Target, the transcription elongation factor 1 homolog of Hamiltosporidium: MGRKKTRRSQIKTKKRSDRMENRFNCPECNNESVVKCKIEKSSRLGYAYCTLCEASYKCSVNNLSHPVDVYSSWIDNFNR

Starting design, a helical minibinder of 77 residues: MRALKQLFRLLPKRFAEDIEKQTDPEVLRMLREMLDRRFTKLYRMFKKYESEEAQRMARRVRKTYKKLARRLARKQS

Co-folded model of the target and the binder:
């Protein structure tokens, strides 16, 4: 259980933050990768929210909708 | 802007996947409406900035849209 094992554990933690394609940049605060998008299929609603400034958006979705479509709708509405 | 650049990185991939997967004519028609809407708005948002970079991005958006629209039209004929 040497020093090398500890460094590998730190590397694993970093890997989690690098794999989020469903994390997006906030149009309000401009921080990177702080927006999460969720789709609730049962209610046919999509949610986008910033984990830092708590800005949020909700819209209707369909069977073709992806998380990025919810985000795109938010950006469209934001830039009106 | 960062958000717009991220959208341009992700939207083409999202549509390319569905253009490949979907075969139902009604679904393809809906997909075309979504494509038109998303790319028209993305194009307009880049054009608003009027910077040299934003104008370059707007041209890339239009070019990418035309490519995807052609692929979708081929599946519909």
């Amino acid at each position: 259980m040497g020093r090398k094992k500890t460094r590998r554990s730190q590397i694993k933690t970093k890997k989690r933050s690098d794999r989020m394609e469903n994390r997006f940049n906030c149009p309000e605060c401009n921080n990177e990768s702080v927006v999460k998008c969720k789709i609730e299929k049962s209610s046919r609603l999509g949610y986008a929210y910033c984990t830092l400034c708590e800005a949020s958006y909700k819209c209707s979705v369909n069977n073709l909708s992806h998380p990025v479509d919810v985000y795109s709708s938010w950006i469209d509405n934001f830039n009106r | 802007m960062r958000a717009l650049k991220q959208l341009f990185r992700l939207l083409p991939k999202r549509f390319a996947e569905d253009i490949e997967k979907q075969t139902d004519p009604e679904v393809l028609r809906m997909l075309r409406e979504m494509l038109d809407r998303r790319f028209t708005k993305l194009y307009r948002m880049f054009k608003k900035y009027e910077s040299e970079e934003a104008q370059r991005m707007a041209r890339r958006v239009r070019k990418t849209y035309k490519k995807l629209a052609r692929r979708l039209a081929r599946k519909q004929s």

The site comprised a helical stretch of the target, from Val68 to Asp76 and Asn79, and the loops around Phe24 and Leu64. From the binder's first helix, Leu7, Leu10 and Leu11 covered a largely nonpolar surface that included target Phe24, Val68 and Ile75, flanked by polar contacts from binder Arg2, Gln6, Arg14 and Asp18. The second helix ran from target Leu64 past Asp69 and Asp76 to Asn79.

All structures and binding outcomes described here were predicted rather than measured. Each mutant was made from, and compared with, the best design up to that point, termed the baseline.

The mutation K41F, in the binder's second helix, was predicted to diminish binding. Lys41 had rested against target Asp76. The phenylalanine touched both Asp76 and Ile75, but binder Arg38 lost its salt bridge to Asp76, and binder Lys48 its hydrogen bond to the target backbone at Asn79. The added nonpolar contact apparently did not repay these polar losses.

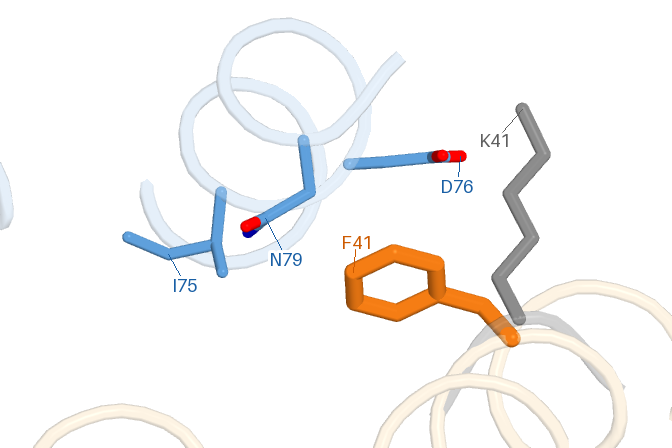
K41F beside target Ile75, Asp76 and Asn79, with the old side chain in gray, the new one in orange and target residues in blue. In every panel, a dashed line is a polar contact in that particular model; a bond that most other predictions lack is treated as absent in the text.

M45H, one turn further along, ranked far higher and became the baseline. Met45 had lain against target Ile75 and Asn79. The histidine stayed against Asn79 and exchanged the Ile75 contact for a hydrogen bond to Asp76, while binder Gln6 gained a hydrogen bond to target Asn25. A ring able to donate a hydrogen bond probably suited this polar end of the target helix better than methionine did.

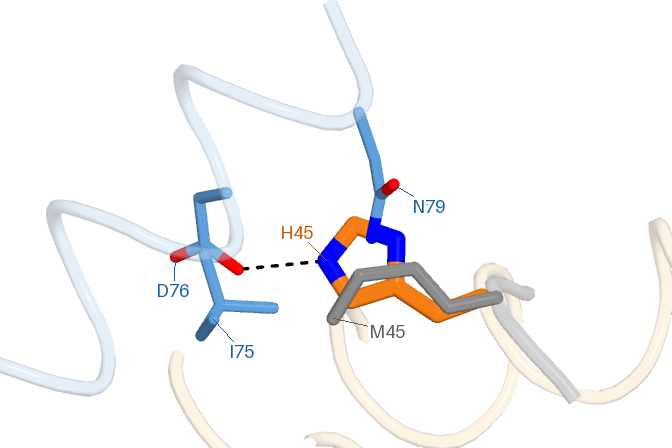
M45H with target Ile75, Asp76 and Asn79.

R38L was predicted to be severely damaging. In the baseline, Arg38 reached from the second helix to form salt bridges with target Asp69 and Asp76, hydrogen bonds with Ser73 and the Asp69 backbone, and a contact with Ser72. The mutant could not be placed reliably on the target, so its contacts were unknown, although leucine has no means of supplying such charged or polar interactions.

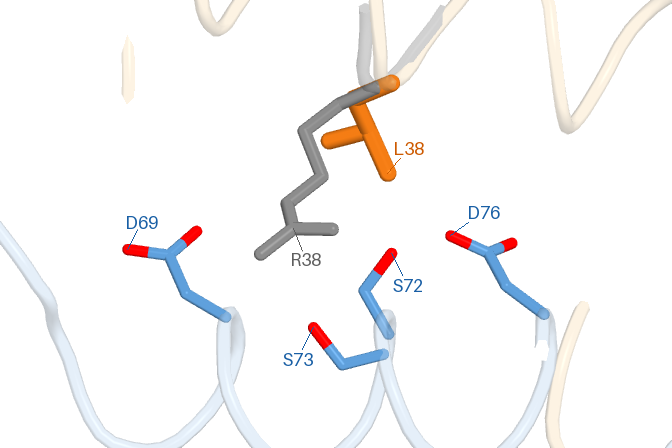
R38L, laid onto the earlier design's pose, with target Asp69, Ser72, Ser73 and Asp76.

In the first helix, L10A was predicted to be tolerated, ranking about level with the baseline. Leu10 had touched target Glu21, Phe24 and Val68, whereas alanine reached only Phe24. Binder Arg2 also lost a hydrogen bond to the backbone of target Asn30, and binder Arg14 its packing against target Asp69. These contacts seemed dispensable, but with nothing gained the leucine was kept.

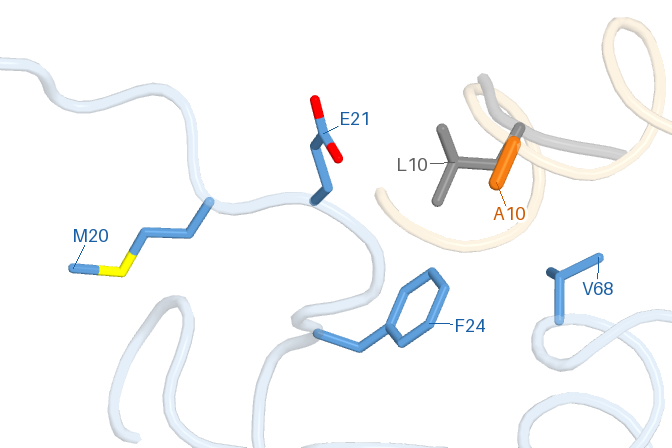
L10A among target Met20, Glu21, Phe24 and Val68.

The neighbouring mutation R9V left the ranking essentially unchanged and was not adopted. Neither arginine nor valine held a lasting contact with the target. The hydrogen bond recently gained between binder Gln6 and target Asn25 disappeared without evident cost.

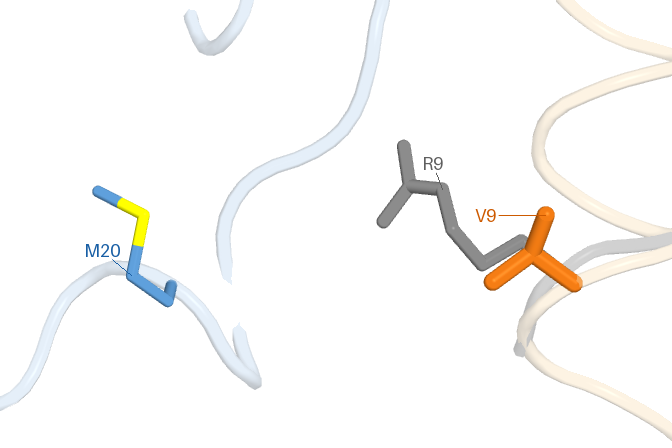
R9V near target Met20.

E17K, a charge reversal in the first helix, was predicted to be neutral. Glu17 had only grazed target His66, and the lysine found no stable partner. The sign of the charge appeared to matter little at this edge of the interface, and the baseline stood.

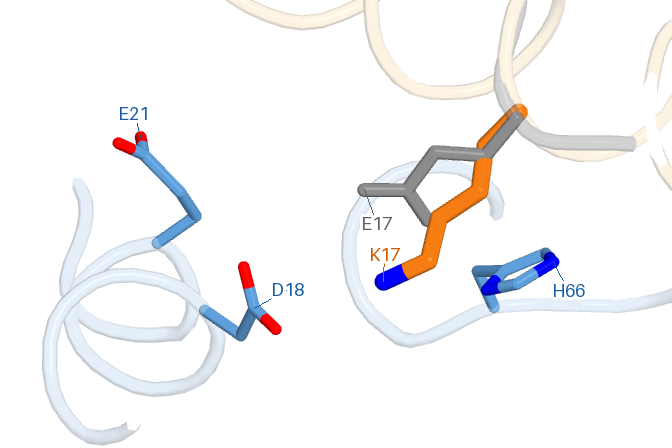
E17K with target Asp18, Glu21 and His66.

A3Y, near the start of the first helix, was predicted to boost binding and was carried forward alongside M45H. Ala3 had scarcely reached target Asn25, Tyr71 and Ile75. The tyrosine lay against Pro27 and Ile75 and formed a hydrogen bond with Asn79, spanning a target loop and the target helix. An aromatic ring tipped with a hydroxyl plausibly matched this mixed surface, outweighing the loss of a hydrogen bond from binder Gln6 to target Asn25.

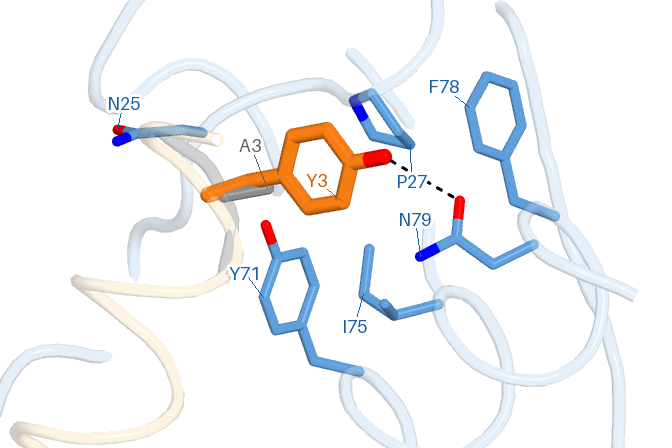
A3Y among target Asn25, Pro27, Tyr71, Ile75, Phe78 and Asn79.

Against this new baseline, K13R ranked about the same and was not retained. Neither basic side chain engaged the target persistently from this first-helix position, and the accompanying loss of contact between binder Leu10 and target Glu21 had no apparent consequence.

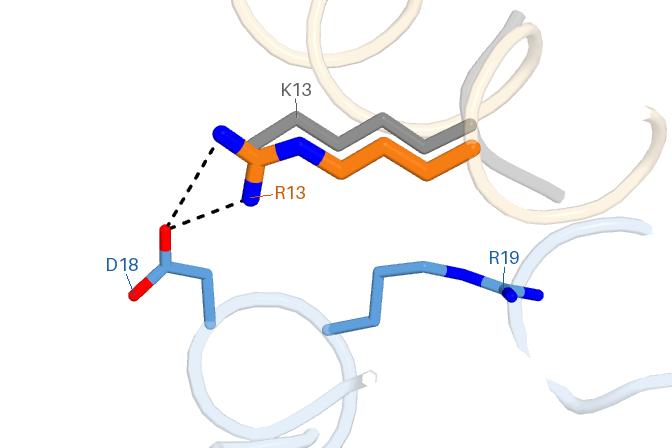
K13R near target Asp18 and Arg19.

L10A, now made in the presence of Tyr3, was again predicted to be tolerated. Alanine kept the contact with target Phe24 and gave up those with Glu21 and Val68, while binder Arg2 ceased to pack against target Glu32. Leu10 stayed, but the agreement across two backgrounds suggested that a residue can sit in the interface and still contribute little through its bulk.

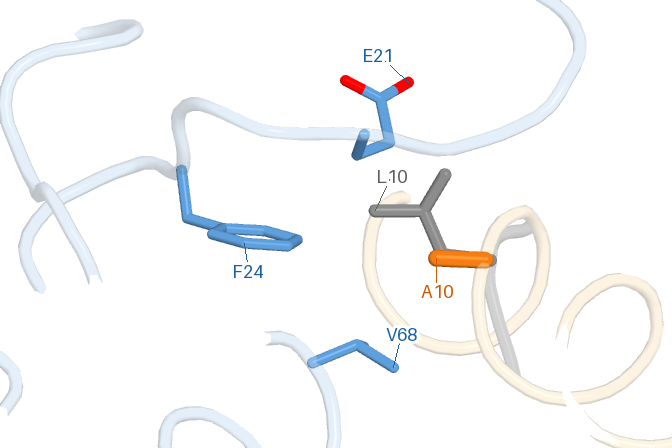
L10A with target Glu21, Phe24 and Val68.

R14K made no appreciable difference to predicted binding. Like the arginine, the lysine extended from the first helix to form a hydrogen bond with the backbone of target Leu64, contacts with His66, Val68 and Asp69, and a salt bridge with Asp69. Either long, positively charged side chain seemed adequate, and Arg14 remained.

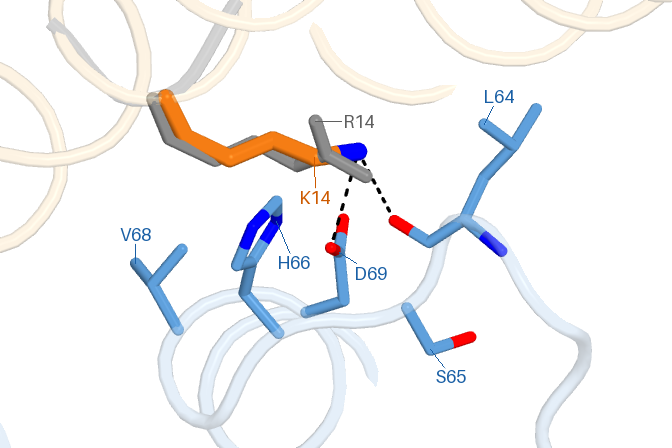
R14K with target Leu64, Ser65, His66, Val68 and Asp69.

The Y3I mutant ranked lower than the baseline. Isoleucine preserved the contacts with target Pro27 and Ile75 and added Tyr71, and binder Met30 gained a contact with target Asn62, but the hydrogen bond to target Asn79 was gone. Nonpolar packing alone apparently could not replace tyrosine, although this mutation did not separate the value of the hydroxyl from that of the ring.

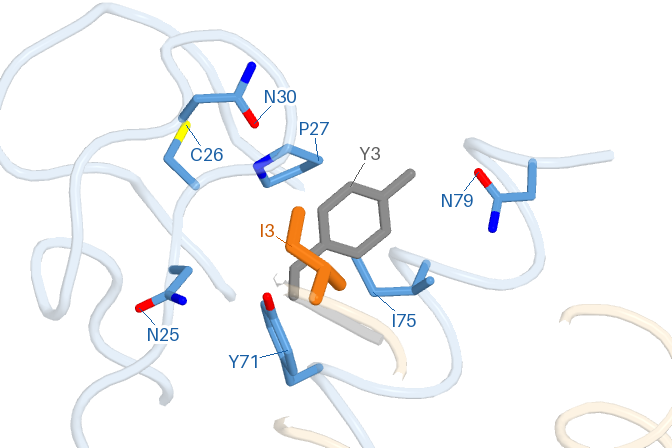
Y3I among target residues including Pro27, Tyr71, Ile75 and Asn79.

E52A, in the third helix, was predicted to be neutral and was not taken up. Neither glutamate nor alanine made sustained contact with the target, consistent with a position lying outside the binding surface.

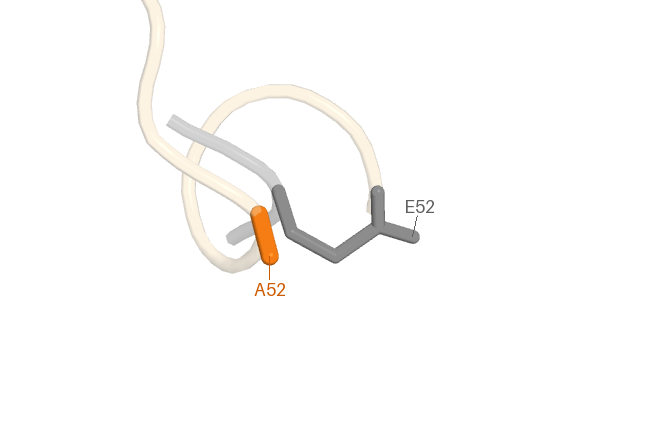
E52A, with no target residue near enough to be drawn.

L4V, in the first helix, was predicted to diminish binding sharply. Leu4 had merely brushed target Ile75 and Asn79, and valine brushed only Asn79. Binder His45 gained a contact with target Ile75, while binder Arg2 lost its packing against target Glu32 and binder Arg38 its hydrogen bond to target Ser73. These modest changes did not explain so large an effect. Valine's lower helix propensity or altered packing within the binder may have contributed.

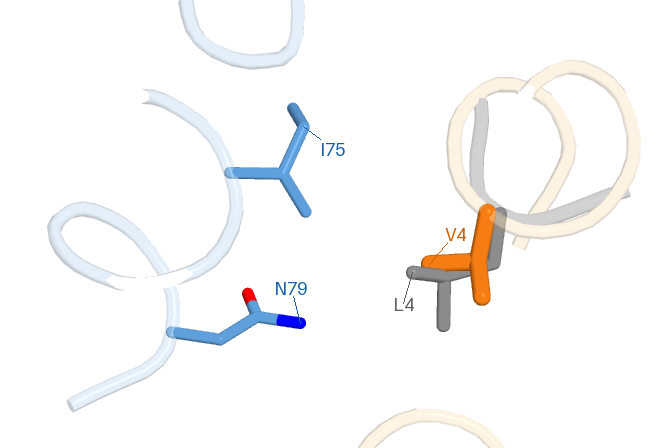
L4V beside target Ile75 and Asn79.

R38S ranked far below the baseline. Where arginine had engaged target Asp69, Ser72, Ser73 and Asp76, serine made no lasting contact, and the binder moved on the target. Polarity alone seemed insufficient, presumably because serine has neither the reach nor the charge to join the two aspartates.

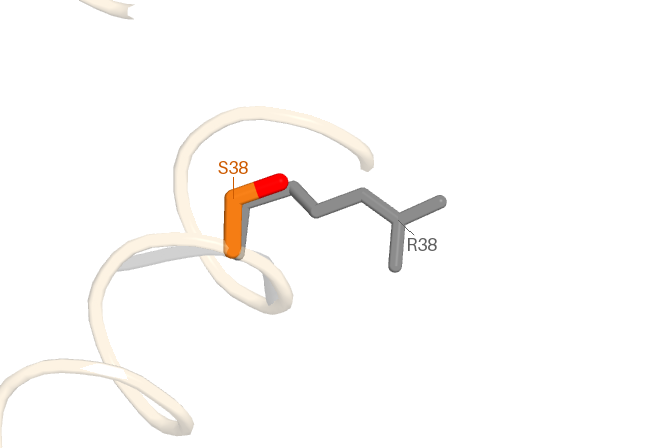
R38S, with the old binder laid onto the new pose and no target residue close enough to be drawn.

K41R was predicted to be tolerated, without an advantage that would displace the baseline. Arginine rested against target Asp76 as lysine had, and only the contact between binder Leu10 and target Glu21 was lost. Taken with K41F, this suggested that a flexible basic residue suited the neighbourhood of Asp76 better than an aromatic one.

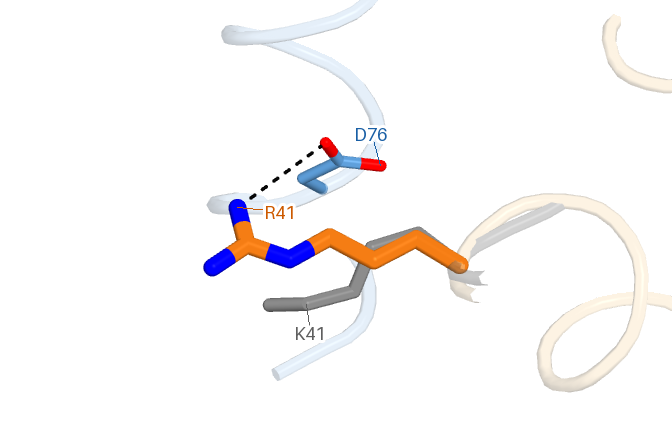
K41R beside target Asp76, with the old binder laid onto the new pose.

The mutation Y3K was predicted to be highly damaging. Lysine held none of the tyrosine's contacts with target Pro27, Ile75 and Asn79, and the binder settled in a different position. Binder Arg2 lost both its packing and its salt bridge with target Glu32, and binder Arg38 its hydrogen bond to target Ser73. A flexible, charged side chain was probably a poor partner for the nonpolar faces of proline and isoleucine.

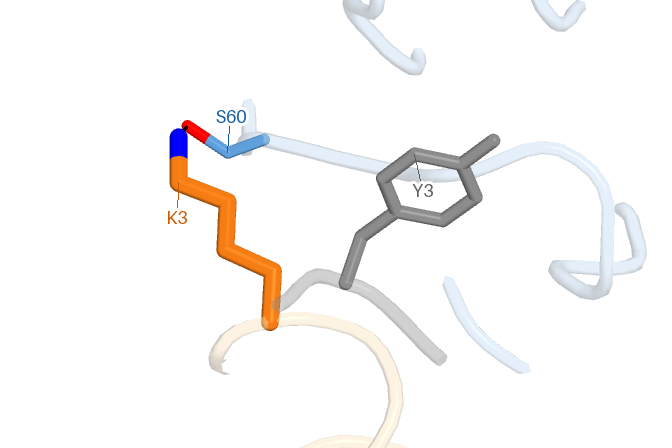
Y3K near target Ser60, with the old binder laid onto the new pose.

With L4Y, the design ranked far lower. In place of the leucine's glancing contacts, tyrosine lay against target Ile75 and formed a hydrogen bond with Asp76. However, binder His45 lost its own hydrogen bond to Asp76, and binder Tyr3 exchanged its bond to target Asn79 for contacts with Asn25 and Cys26. Packing between binder Arg2 and target Glu32 was also lost. The larger ring appeared to gain its contacts at the expense of its neighbours.

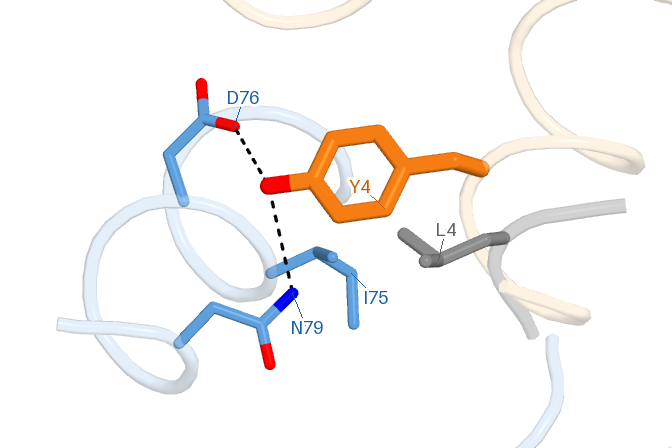
L4Y with target Ile75, Asp76 and Asn79.

R38Y was predicted to diminish binding. Tyrosine still touched target Asp69, but reproduced none of the arginine's salt bridges or hydrogen bonds. Its size may explain why the penalty was smaller than with leucine or serine, while the decline with all three uncharged replacements pointed to a need for positive charge as well as reach.

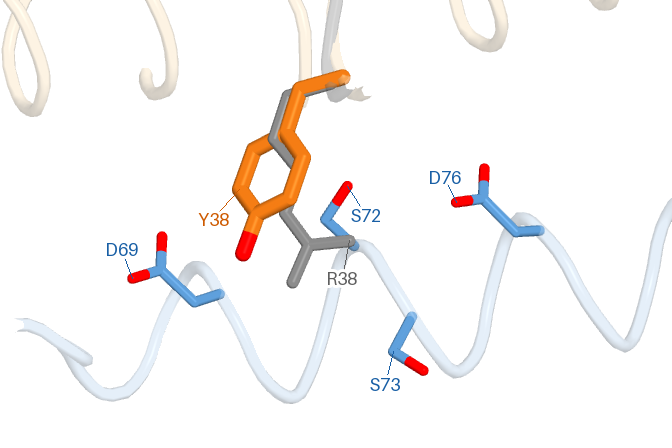
R38Y with target Asp69, Ser72, Ser73 and Asp76.

The best design overall carried M45H and A3Y. It ranked far higher than the starting design, and its interface was predicted with confidence.

Final sequence: MRYLKQLFRLLPKRFAEDIEKQTDPEVLRMLREMLDRRFTKLYRHFKKYESEEAQRMARRVRKTYKKLARRLARKQS

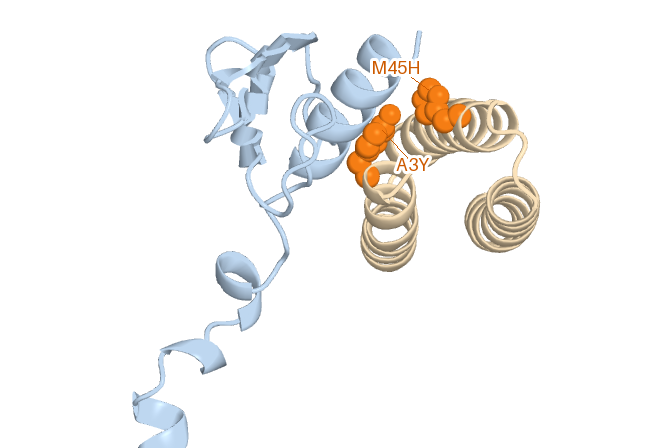
The final complex, with the target in pale blue, the binder in pale orange and the mutated side chains, Tyr3 and His45, as orange spheres.

Taken together, the predictions favored a binder that met the acidic and polar face of the target helix with well-placed charges and hydrogen bonds. Binder Arg38, spanning target Asp69 and Asp76, outperformed every replacement tried. Histidine, bonded to target Asp76, was strongly preferred to methionine at binder position 45. Position 3 was best served by tyrosine, which both covered target Pro27 and Ile75 and reached Asn79, while lysine and arginine served about equally at binder positions 14 and 41. The modelled interface also included binder Gln6 bonded to the target backbone at Arg23 and Asn25, binder Leu7 and Leu11 against target Ile75 and Val68, and binder Val27, Met30, Leu31 and Met34 around target Leu64, although none of these was tested by mutation.

The predictions disfavored uncharged residues at binder position 38, phenylalanine at 41, and isoleucine or especially lysine at 3. They also favored keeping Leu4, where both a smaller and a larger side chain were very costly despite the leucine's slight contact with the target. The mutations tried at positions 9, 10, 13, 17 and 52 made little difference. New contacts were predicted to be advantageous when they added to the polar network around target Asp76 and Asn79, and damaging when they displaced part of it.